# Substitutions in a minibinder against bacterial arsenate reductase

The target is bacterial arsenate reductase: MSQPTLFGIPNCDTVRKARKWLDDQGLAHEFVDLRADTPSARKISEWLLAVGSERLVNRRSTTFKQLSEGDKAALEGGDTVSVLQAQPTLIKRPVLEWNDRVSVGFKAEEYGRLFNI

The starting minibinder is: QNKELEKELVAELPKVYKQKRAGRKLDEAALRILAKYMDDPKLMDRVEKRFMKAGYSQATFYNALLIVAAYAKSQ

A model of the two together, with the target as the first chain:
């Protein structure tokens, strides 16, 4: 990838912090709204393989707490990709794609390492 | 270009997926054959296309592959 891509929901606090950090460093990035441009099944599976469901799924979100028991079971079972694709707000934000690496959430120390700053 | 292998992999993926959904023991022989080939990107592209032509969703394909990846990791 020639430019980092940040996936998230624009009004999320961690997304705003990540974008501010990138802007403060003078780093251009592409932003993808997860609700407007739902990630493909392949993309979600690549994220799951890279960081694991424990990191990728936001189990503390209101969205997760409002899931039916059937959807919670599907999320923990064999339908993780399907559930996340149907409810992208379950995806922990932001997801950063940069230099074939995937990071979830925002910590300035981690971003400093990813961007060599 | 092994069409027989592609057909075998397409037949095994839904079995593991359905077993996982049902909370049943996974067929280890199916998992071993799938794990052997899951890292071949050209073959997996062809398997995915055949899988979807058989009427399954792309999400089901990737859900099944994640089950296989978890098995491979546990070995």
């Amino acid at each position: 990838m020639s430019q980092p891509t940040l996936f998230g929901i624009p009004n999320c606090d961690t997304v705003r912090k990540a974008r501010k950090w990138l802007d403060d460093q003078g780093l251009a990035h592409e932003f993808v709204d997860l609700r407007a441009d739902t990630p493909s099944a392949r993309k979600i599976s690549e994220w799951l393989l890279a960081v694991g469901s424990e990191r990728l799924v936001n189990r503390r979100s209101t969205t997760f707490k409002q899931l039916s028991e059937g959807d919670k079971a599907a999320l923990e079972g064999g339908d993780t990709v399907s559930v996340l694709q149907a409810q992208p707000t379950l995806i922990k934000r932001p997801v950063l794609e940069w230099n074939d690496r995937v990071s979830v959430g925002f910590k300035a120390e981690e971003y400093g390492r990813l961007f060599n700053i | 270009q092994n069409k027989e292998l592609e057909k075998e992999l397409v037949a095994e993926l839904p079995k593991v997926y359905k077993q996982k959904r049902a909370g049943r023991k996974l067929d280890e022989a199916a998992l071993r054959i799938l794990a052997k080939y899951m890292d071949d990107p050209k073959l997996m592209d062809r398997v995915e296309k055949r899988f979807m032509k058989a009427g399954y969703s792309q999400a089901t394909f990737y859900n099944a592959l994640l089950i296989v990846a978890a098995y491979a990791k546990s070995q």

All structures and effects described here are computed predictions rather than measurements, so real binding may differ.

## 1. p.Glu8Lys

The first variant reverses the charge of Glu8, which lies in the binder's first helix and makes no lasting contact with the target. The predicted effect is neutral, so the starting design remains the parent sequence, the one on which the next variant is built. Lysine finds no stable partner either, which probably explains the indifference.

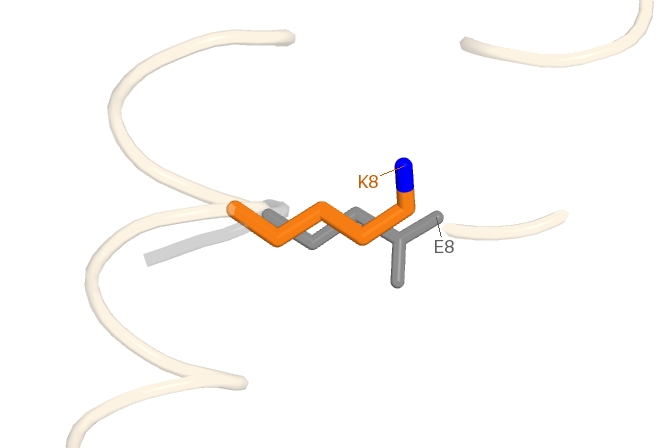
Close-up of p.Glu8Lys, with the old side chain gray and the new one orange; target residues, blue when shown, are too distant to appear. The close-ups each come from a single predicted structure, whose polar contacts are dashed; the text goes by what most predictions agree on, which may be fewer bonds.

## 2. p.Glu48Asp

Glu48, in binder helix 3, only grazes the target's Arg42. Shortening it to aspartate has a negative predicted effect, and the substitution is dropped. The variant cannot be placed reliably on the target. So faint a contact hardly explains this, although aspartate's lower helix propensity may contribute.

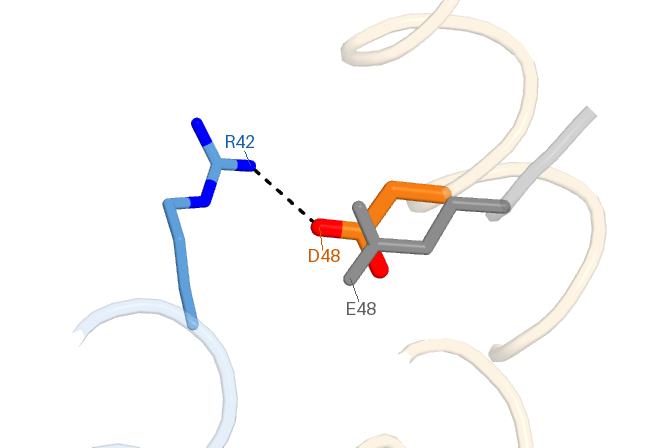
The p.Glu48Asp substitution beside target Arg42.

## 3. p.Asn63Ile

Isoleucine replaces Asn63 in binder helix 4. The asparagine rests against target Gly78, Asp79 and Val81, and hydrogen bonds to Asp79, Ser82 and the backbone of Thr80 and Val81. The predicted effect is negative, and Asn63 stays. No dependable binding pose emerges, probably because a hydrocarbon side chain cannot satisfy the polar groups where this target loop runs into a helix.

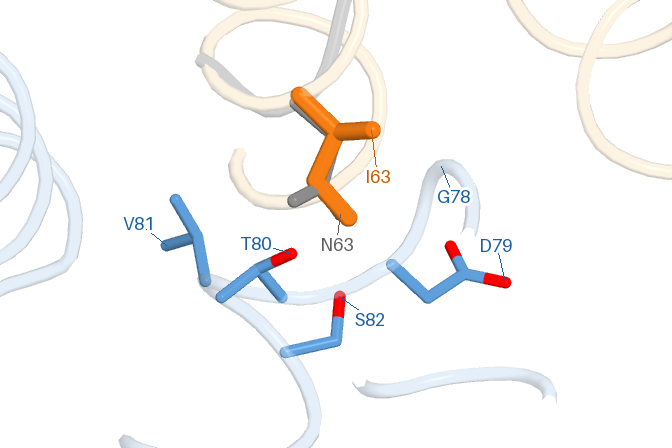
The p.Asn63Ile variant laid onto the parent's pose, with target residues Gly78 through Ser82.

## 4. p.Asp45Asn

Asp45 of binder helix 3 forms a salt bridge with target Arg42, and asparagine keeps its shape while removing the charge. The prediction is essentially unchanged, as is the parent sequence. Asn45 merely brushes Arg42, suggesting that this salt bridge adds little, as is common for charge pairs exposed to water.

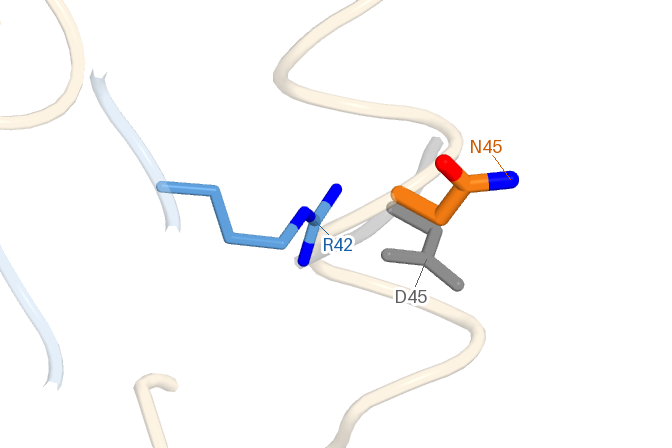
Binder position 45 in p.Asp45Asn, with target Arg42.

## 5. p.Asp39Pro

This variant puts proline in place of Asp39, a binder loop residue with no persistent target contact. Its predicted effect is neutral, and it is not carried forward. Pro39 does not engage the target either, and the loop presumably accommodates its rigid ring.

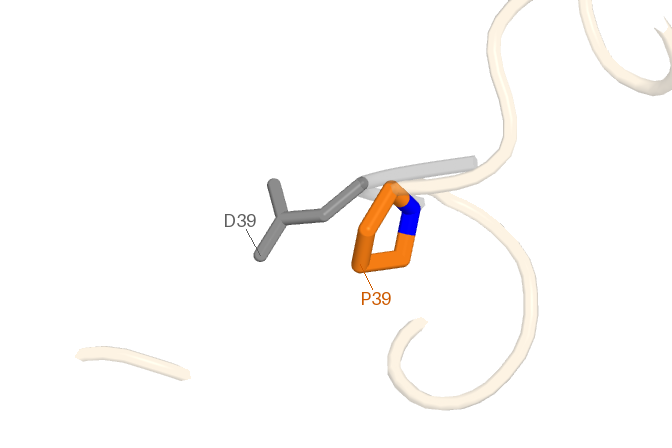
The p.Asp39Pro site, with no target residue near enough to draw.

## 6. p.Gln58Glu

Gln58, in binder helix 4, leans on target Ala41 and here becomes the similarly shaped but charged glutamate. The predicted effect is positive, and Glu58 enters the parent sequence. It keeps the Ala41 contact, while binder Tyr62 now also reaches target Val81. A small adjustment in how the helix sits may be responsible, since the new charge has no evident partner.

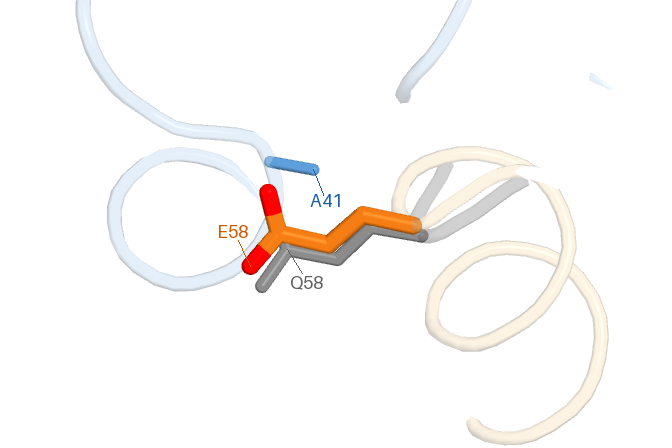
The p.Gln58Glu substitution next to target Ala41.

## 7. p.Arg21Tyr

From binder helix 1, Arg21 makes a salt bridge with target Asp79. Exchanging it for tyrosine has a strongly negative predicted effect, so the arginine is retained. The binder's placement becomes uncertain. A stiff, uncharged ring is probably a poor substitute for a long, positive side chain facing this acidic loop residue, and this salt bridge seems to matter more than the one made by binder Asp45.

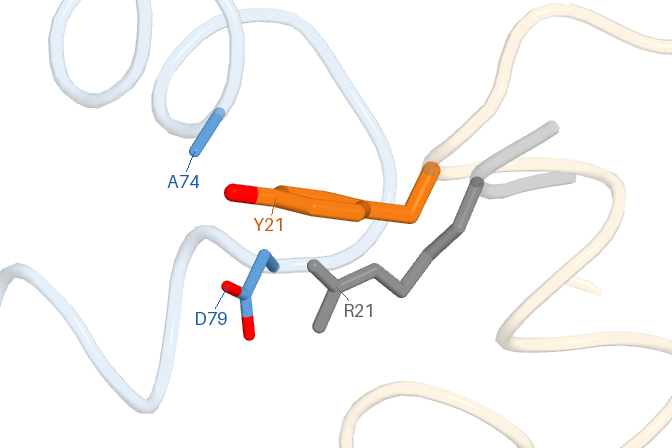
View of p.Arg21Tyr with target Ala74 and Asp79.

## 8. p.Tyr62Ile

Tyr62 of binder helix 4 lies across target Ala41, Arg42, Ser45 and Val81. With isoleucine in its place, the predicted effect is strongly negative, and the variant is discarded. No convincing arrangement of the complex is found. The smaller, branched side chain probably cannot span two target helices as the flat ring does.

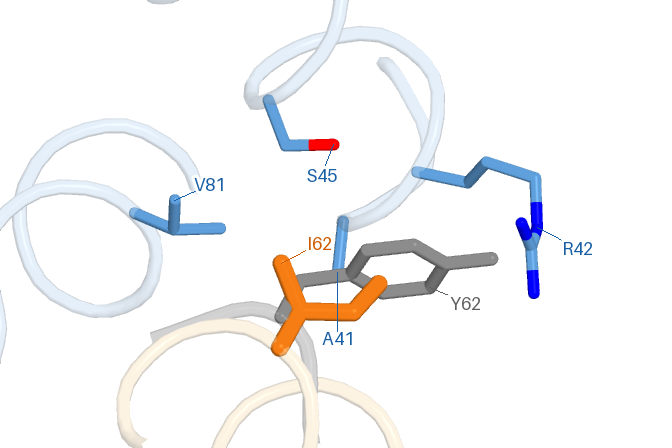
The p.Tyr62Ile substitution among target Ala41, Arg42, Ser45 and Val81.

## 9. p.Asn63Asp

Aspartate now replaces binder Asn63, which touches target Gly78, Asp79 and Val81 and hydrogen bonds to Asp79, Ser82 and the Thr80 and Val81 backbone. A large positive effect is predicted, and Asp63 joins Glu58 in the parent sequence.

Asp63 keeps the packing and the bond to Ser82, and its backbone hydrogen bonds now cover target Thr80, Val81 and Ser82. Binder Ala59 also gains contact with Val81. These target residues begin a helix, where free backbone NH groups and the positive end of the helix dipole suit a carboxylate. That fit likely outweighs losing the hydrogen bond to target Asp79 and sitting close to its like charge.

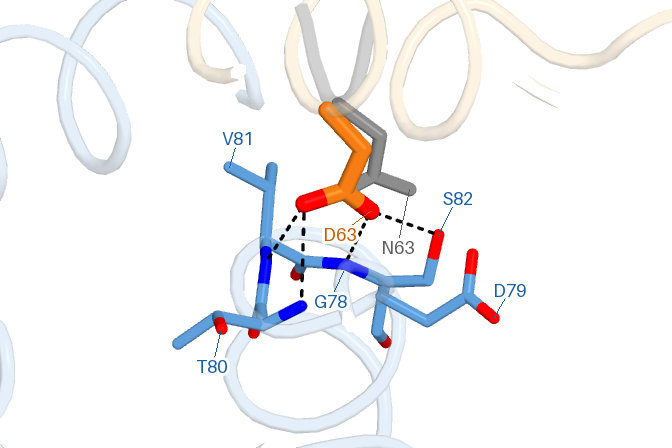
View of p.Asn63Asp with target Gly78, Asp79, Thr80, Val81 and Ser82.

## 10. p.Lys73Arg

Lys73, late in binder helix 4, has no regular partner on the target. Changing it to arginine is neutral in the prediction, and the parent sequence keeps lysine. Arg73 does form a hydrogen bond to the backbone of target Leu49, but restraining a flexible side chain at the interface's edge may cost about as much as the bond returns.

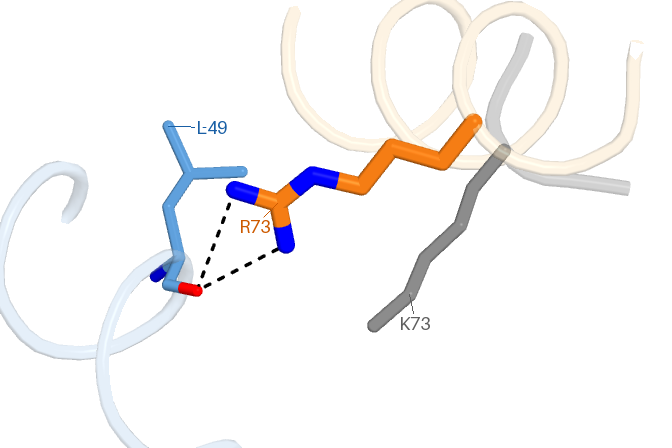
The p.Lys73Arg substitution near target Leu49.

## 11. p.Glu12Leu

Hydrophobic leucine takes the place of Glu12, a residue of binder helix 1 without sustained target contact. The predicted effect is negligible, so Glu12 stays. Leu12 likewise has no steady partner. Elsewhere, binder Glu48 gains a salt bridge with target Arg42, another hint that charge pairing with this arginine brings little.

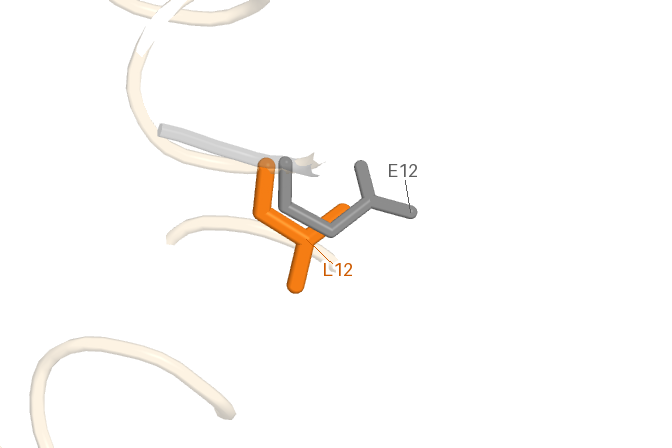
The p.Glu12Leu site, with no target residue within drawing range.

## 12. p.Glu8Lys

The charge reversal at binder Glu8, still without a stable target contact, is repeated in the parent sequence carrying Glu58 and Asp63. Again the predicted effect is neutral, and the substitution is left out. Lys8 remains unengaged, so the changes in helix 4 do not appear to have given this position a role.

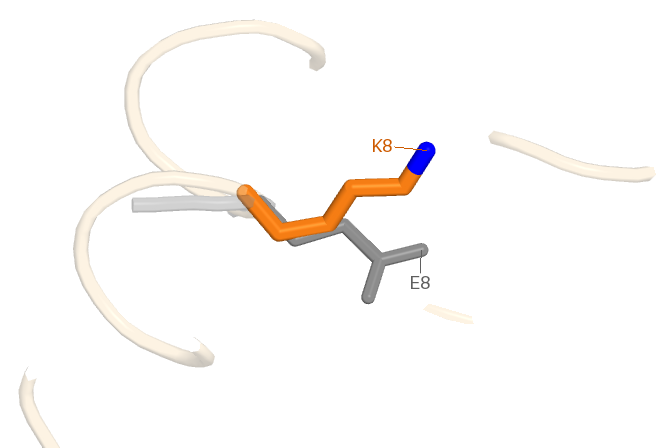
The p.Glu8Lys substitution in the updated parent, with no target residue close enough to show.

## 13. p.Leu66Pro

Leu66, in binder helix 4, nestles against target Leu48 and Leu49. For proline at this position, the predicted effect is strongly negative, and leucine is kept. The complex no longer has a well-defined pose. Proline both shrinks the hydrophobic side chain and removes a backbone NH needed within a helix, and either change could account for the loss.

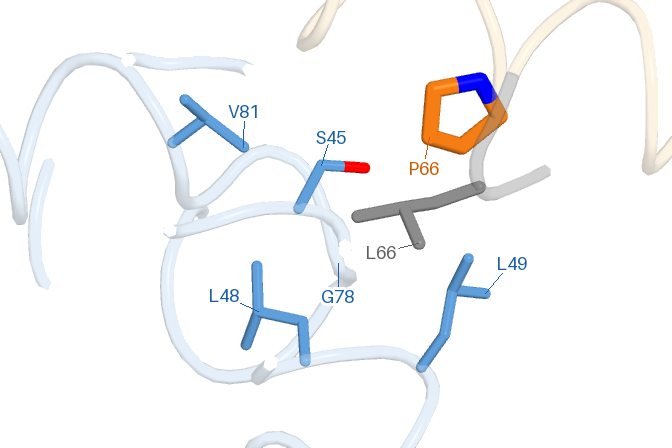
View of p.Leu66Pro with target Ser45, Leu48, Leu49, Gly78 and Val81.

## 14. p.Leu26Pro

The same exchange is made at Leu26, which sits in a binder loop and has no consistent contact with the target. This time the predicted effect is neutral, leaving the parent sequence as it is. Pro26 makes no steady contact either. The cost of proline seems to depend on location, with loops outside the interface more forgiving than a contact helix.

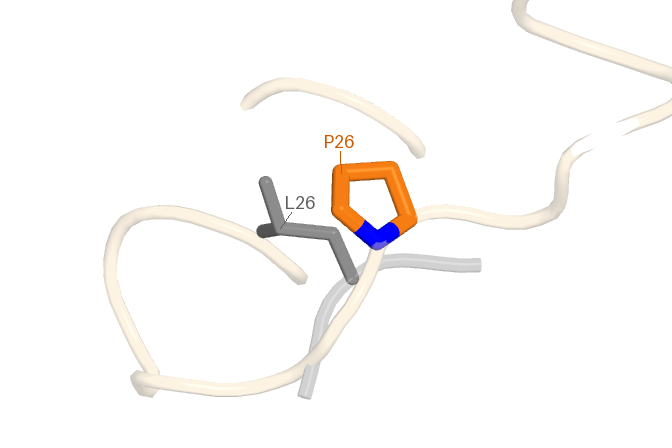
The p.Leu26Pro site, too far from the target for its residues to be drawn.

## 15. p.Tyr62Trp

In the current parent sequence, binder Tyr62 contacts target Ala41, Arg42, Ser45 and Val81 and also hydrogen bonds to Arg42. Enlarging it to tryptophan gives a large negative predicted effect, and tyrosine remains.

Trp62 touches the same residues but lacks the hydrogen bond. That loss may be only part of the reason, because the parent used for variant 8 lacks the bond too. Together with the isoleucine result, this suggests that the site prefers tyrosine's particular size and shape.

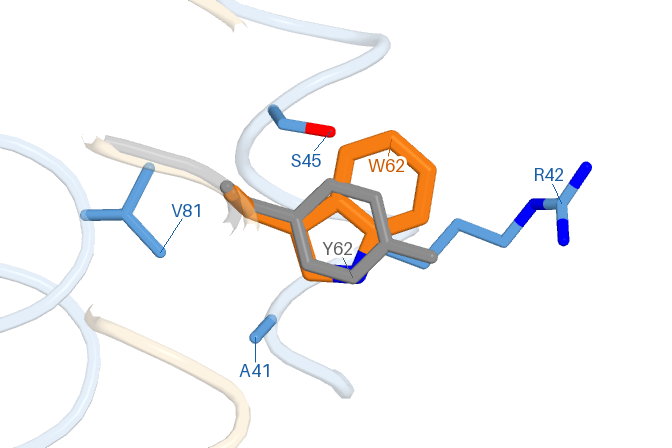
The p.Tyr62Trp substitution with target Ala41, Arg42, Ser45 and Val81.

## 16. p.Glu58Gln

Binder Glu58, resting on target Ala41, is returned to the original glutamine. The predicted effect is neutral, so Glu58 is retained. Gln58 makes the same contact. The advantage of glutamate in variant 6 may therefore depend on the surrounding sequence, perhaps fading once binder Asp63 holds the helix in place.

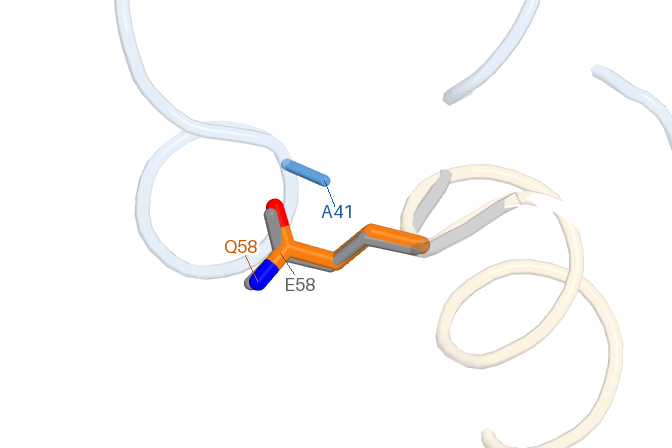
The p.Glu58Gln substitution beside target Ala41.

## 17. p.Lys18Glu

Lys18 in binder helix 1 has no lasting target contact, and glutamate reverses its charge. The predicted effect is positive, and this variant becomes the parent sequence. Glu18 also lacks a steady partner on the target, so the contacts do not explain the gain. One untested possibility is that it steadies binder Arg21, about one helical turn away.

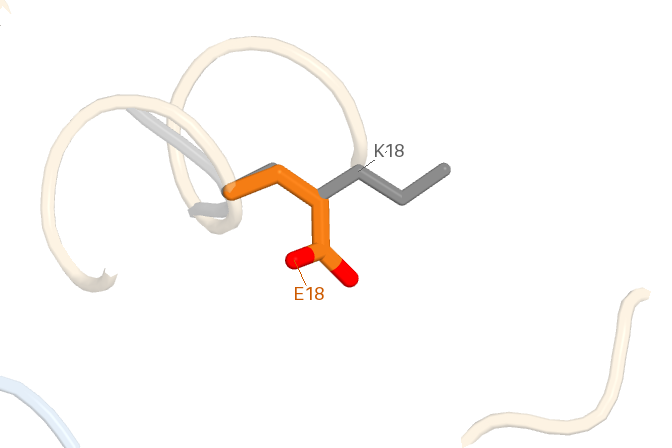
The p.Lys18Glu site, with no target residue near enough to appear.

## 18. p.Asp63His

Histidine replaces binder Asp63, which sits against target Gly78, Asp79 and Val81 and hydrogen bonds to Ser82 and the backbone from Thr80 to Ser82. The predicted effect is strongly negative, and Asp63 is kept.

His63 touches target Gly78, Asp79, Val81 and Ser82, with hydrogen bonds to Asp79 and the backbone of Gly78, Val81 and Ser82. However, the Thr80 bond disappears, binder Tyr17 no longer lies against Asp79, and binder Ala59 and Tyr62 lose contact with Val81. The bulkier ring probably displaces its neighbors while offering no negative charge to the start of the target helix.

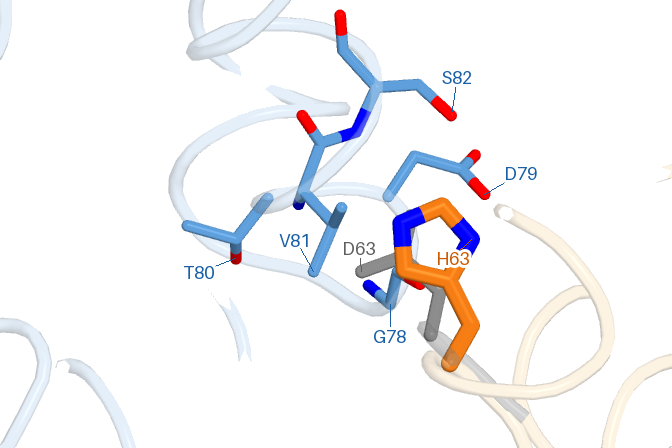
View of p.Asp63His with target residues Gly78 through Ser82.

## The resulting design and what the target favors

The best design carries p.Lys18Glu, p.Gln58Glu and p.Asn63Asp. Their combined predicted effect relative to the start is strongly positive, and the interface is modelled with confidence.

Its sequence is: QNKELEKELVAELPKVYEQKRAGRKLDEAALRILAKYMDDPKLMDRVEKRFMKAGYSEATFYDALLIVAAYAKSQ

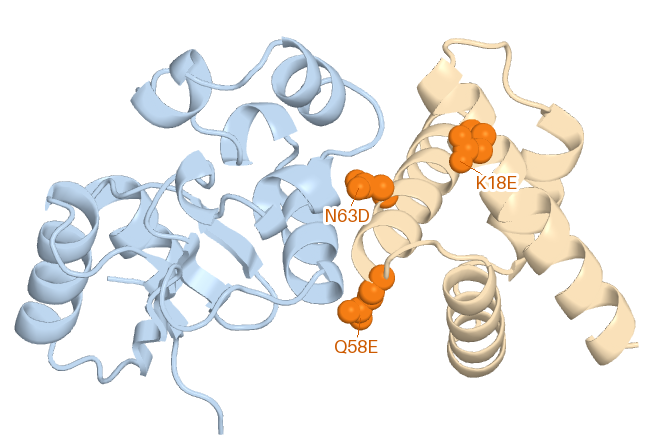
The whole final complex, with the target pale blue, the binder pale orange and the side chains that differ from the start as orange spheres.

The predictions favor an interface carried by binder helix 4. Position 63 does best with a small, negatively charged hydrogen bond acceptor facing the backbone of target Thr80 to Ser82: aspartate surpasses asparagine, whereas isoleucine and histidine fare poorly. Position 62 favors tyrosine, spanning target Ala41, Arg42, Ser45 and Val81. Position 66 appears to need a helix-compatible hydrophobic residue such as leucine against target Leu48 and Leu49. From helix 1, Arg21 supplies a positive charge for target Asp79. Binder Tyr17 and Ala59 also make contacts, but their importance is untested.

Glutamate is favored at binder position 18, for reasons the contacts leave open, and less consistently at position 58. Charge pairing with target Arg42 and an added bond to the Leu49 backbone bring little predicted benefit. In the binder, the predictions argue against proline within the contact helix, shortening Glu48, trading Arg21 for an uncharged ring, and either isoleucine or tryptophan in place of Tyr62.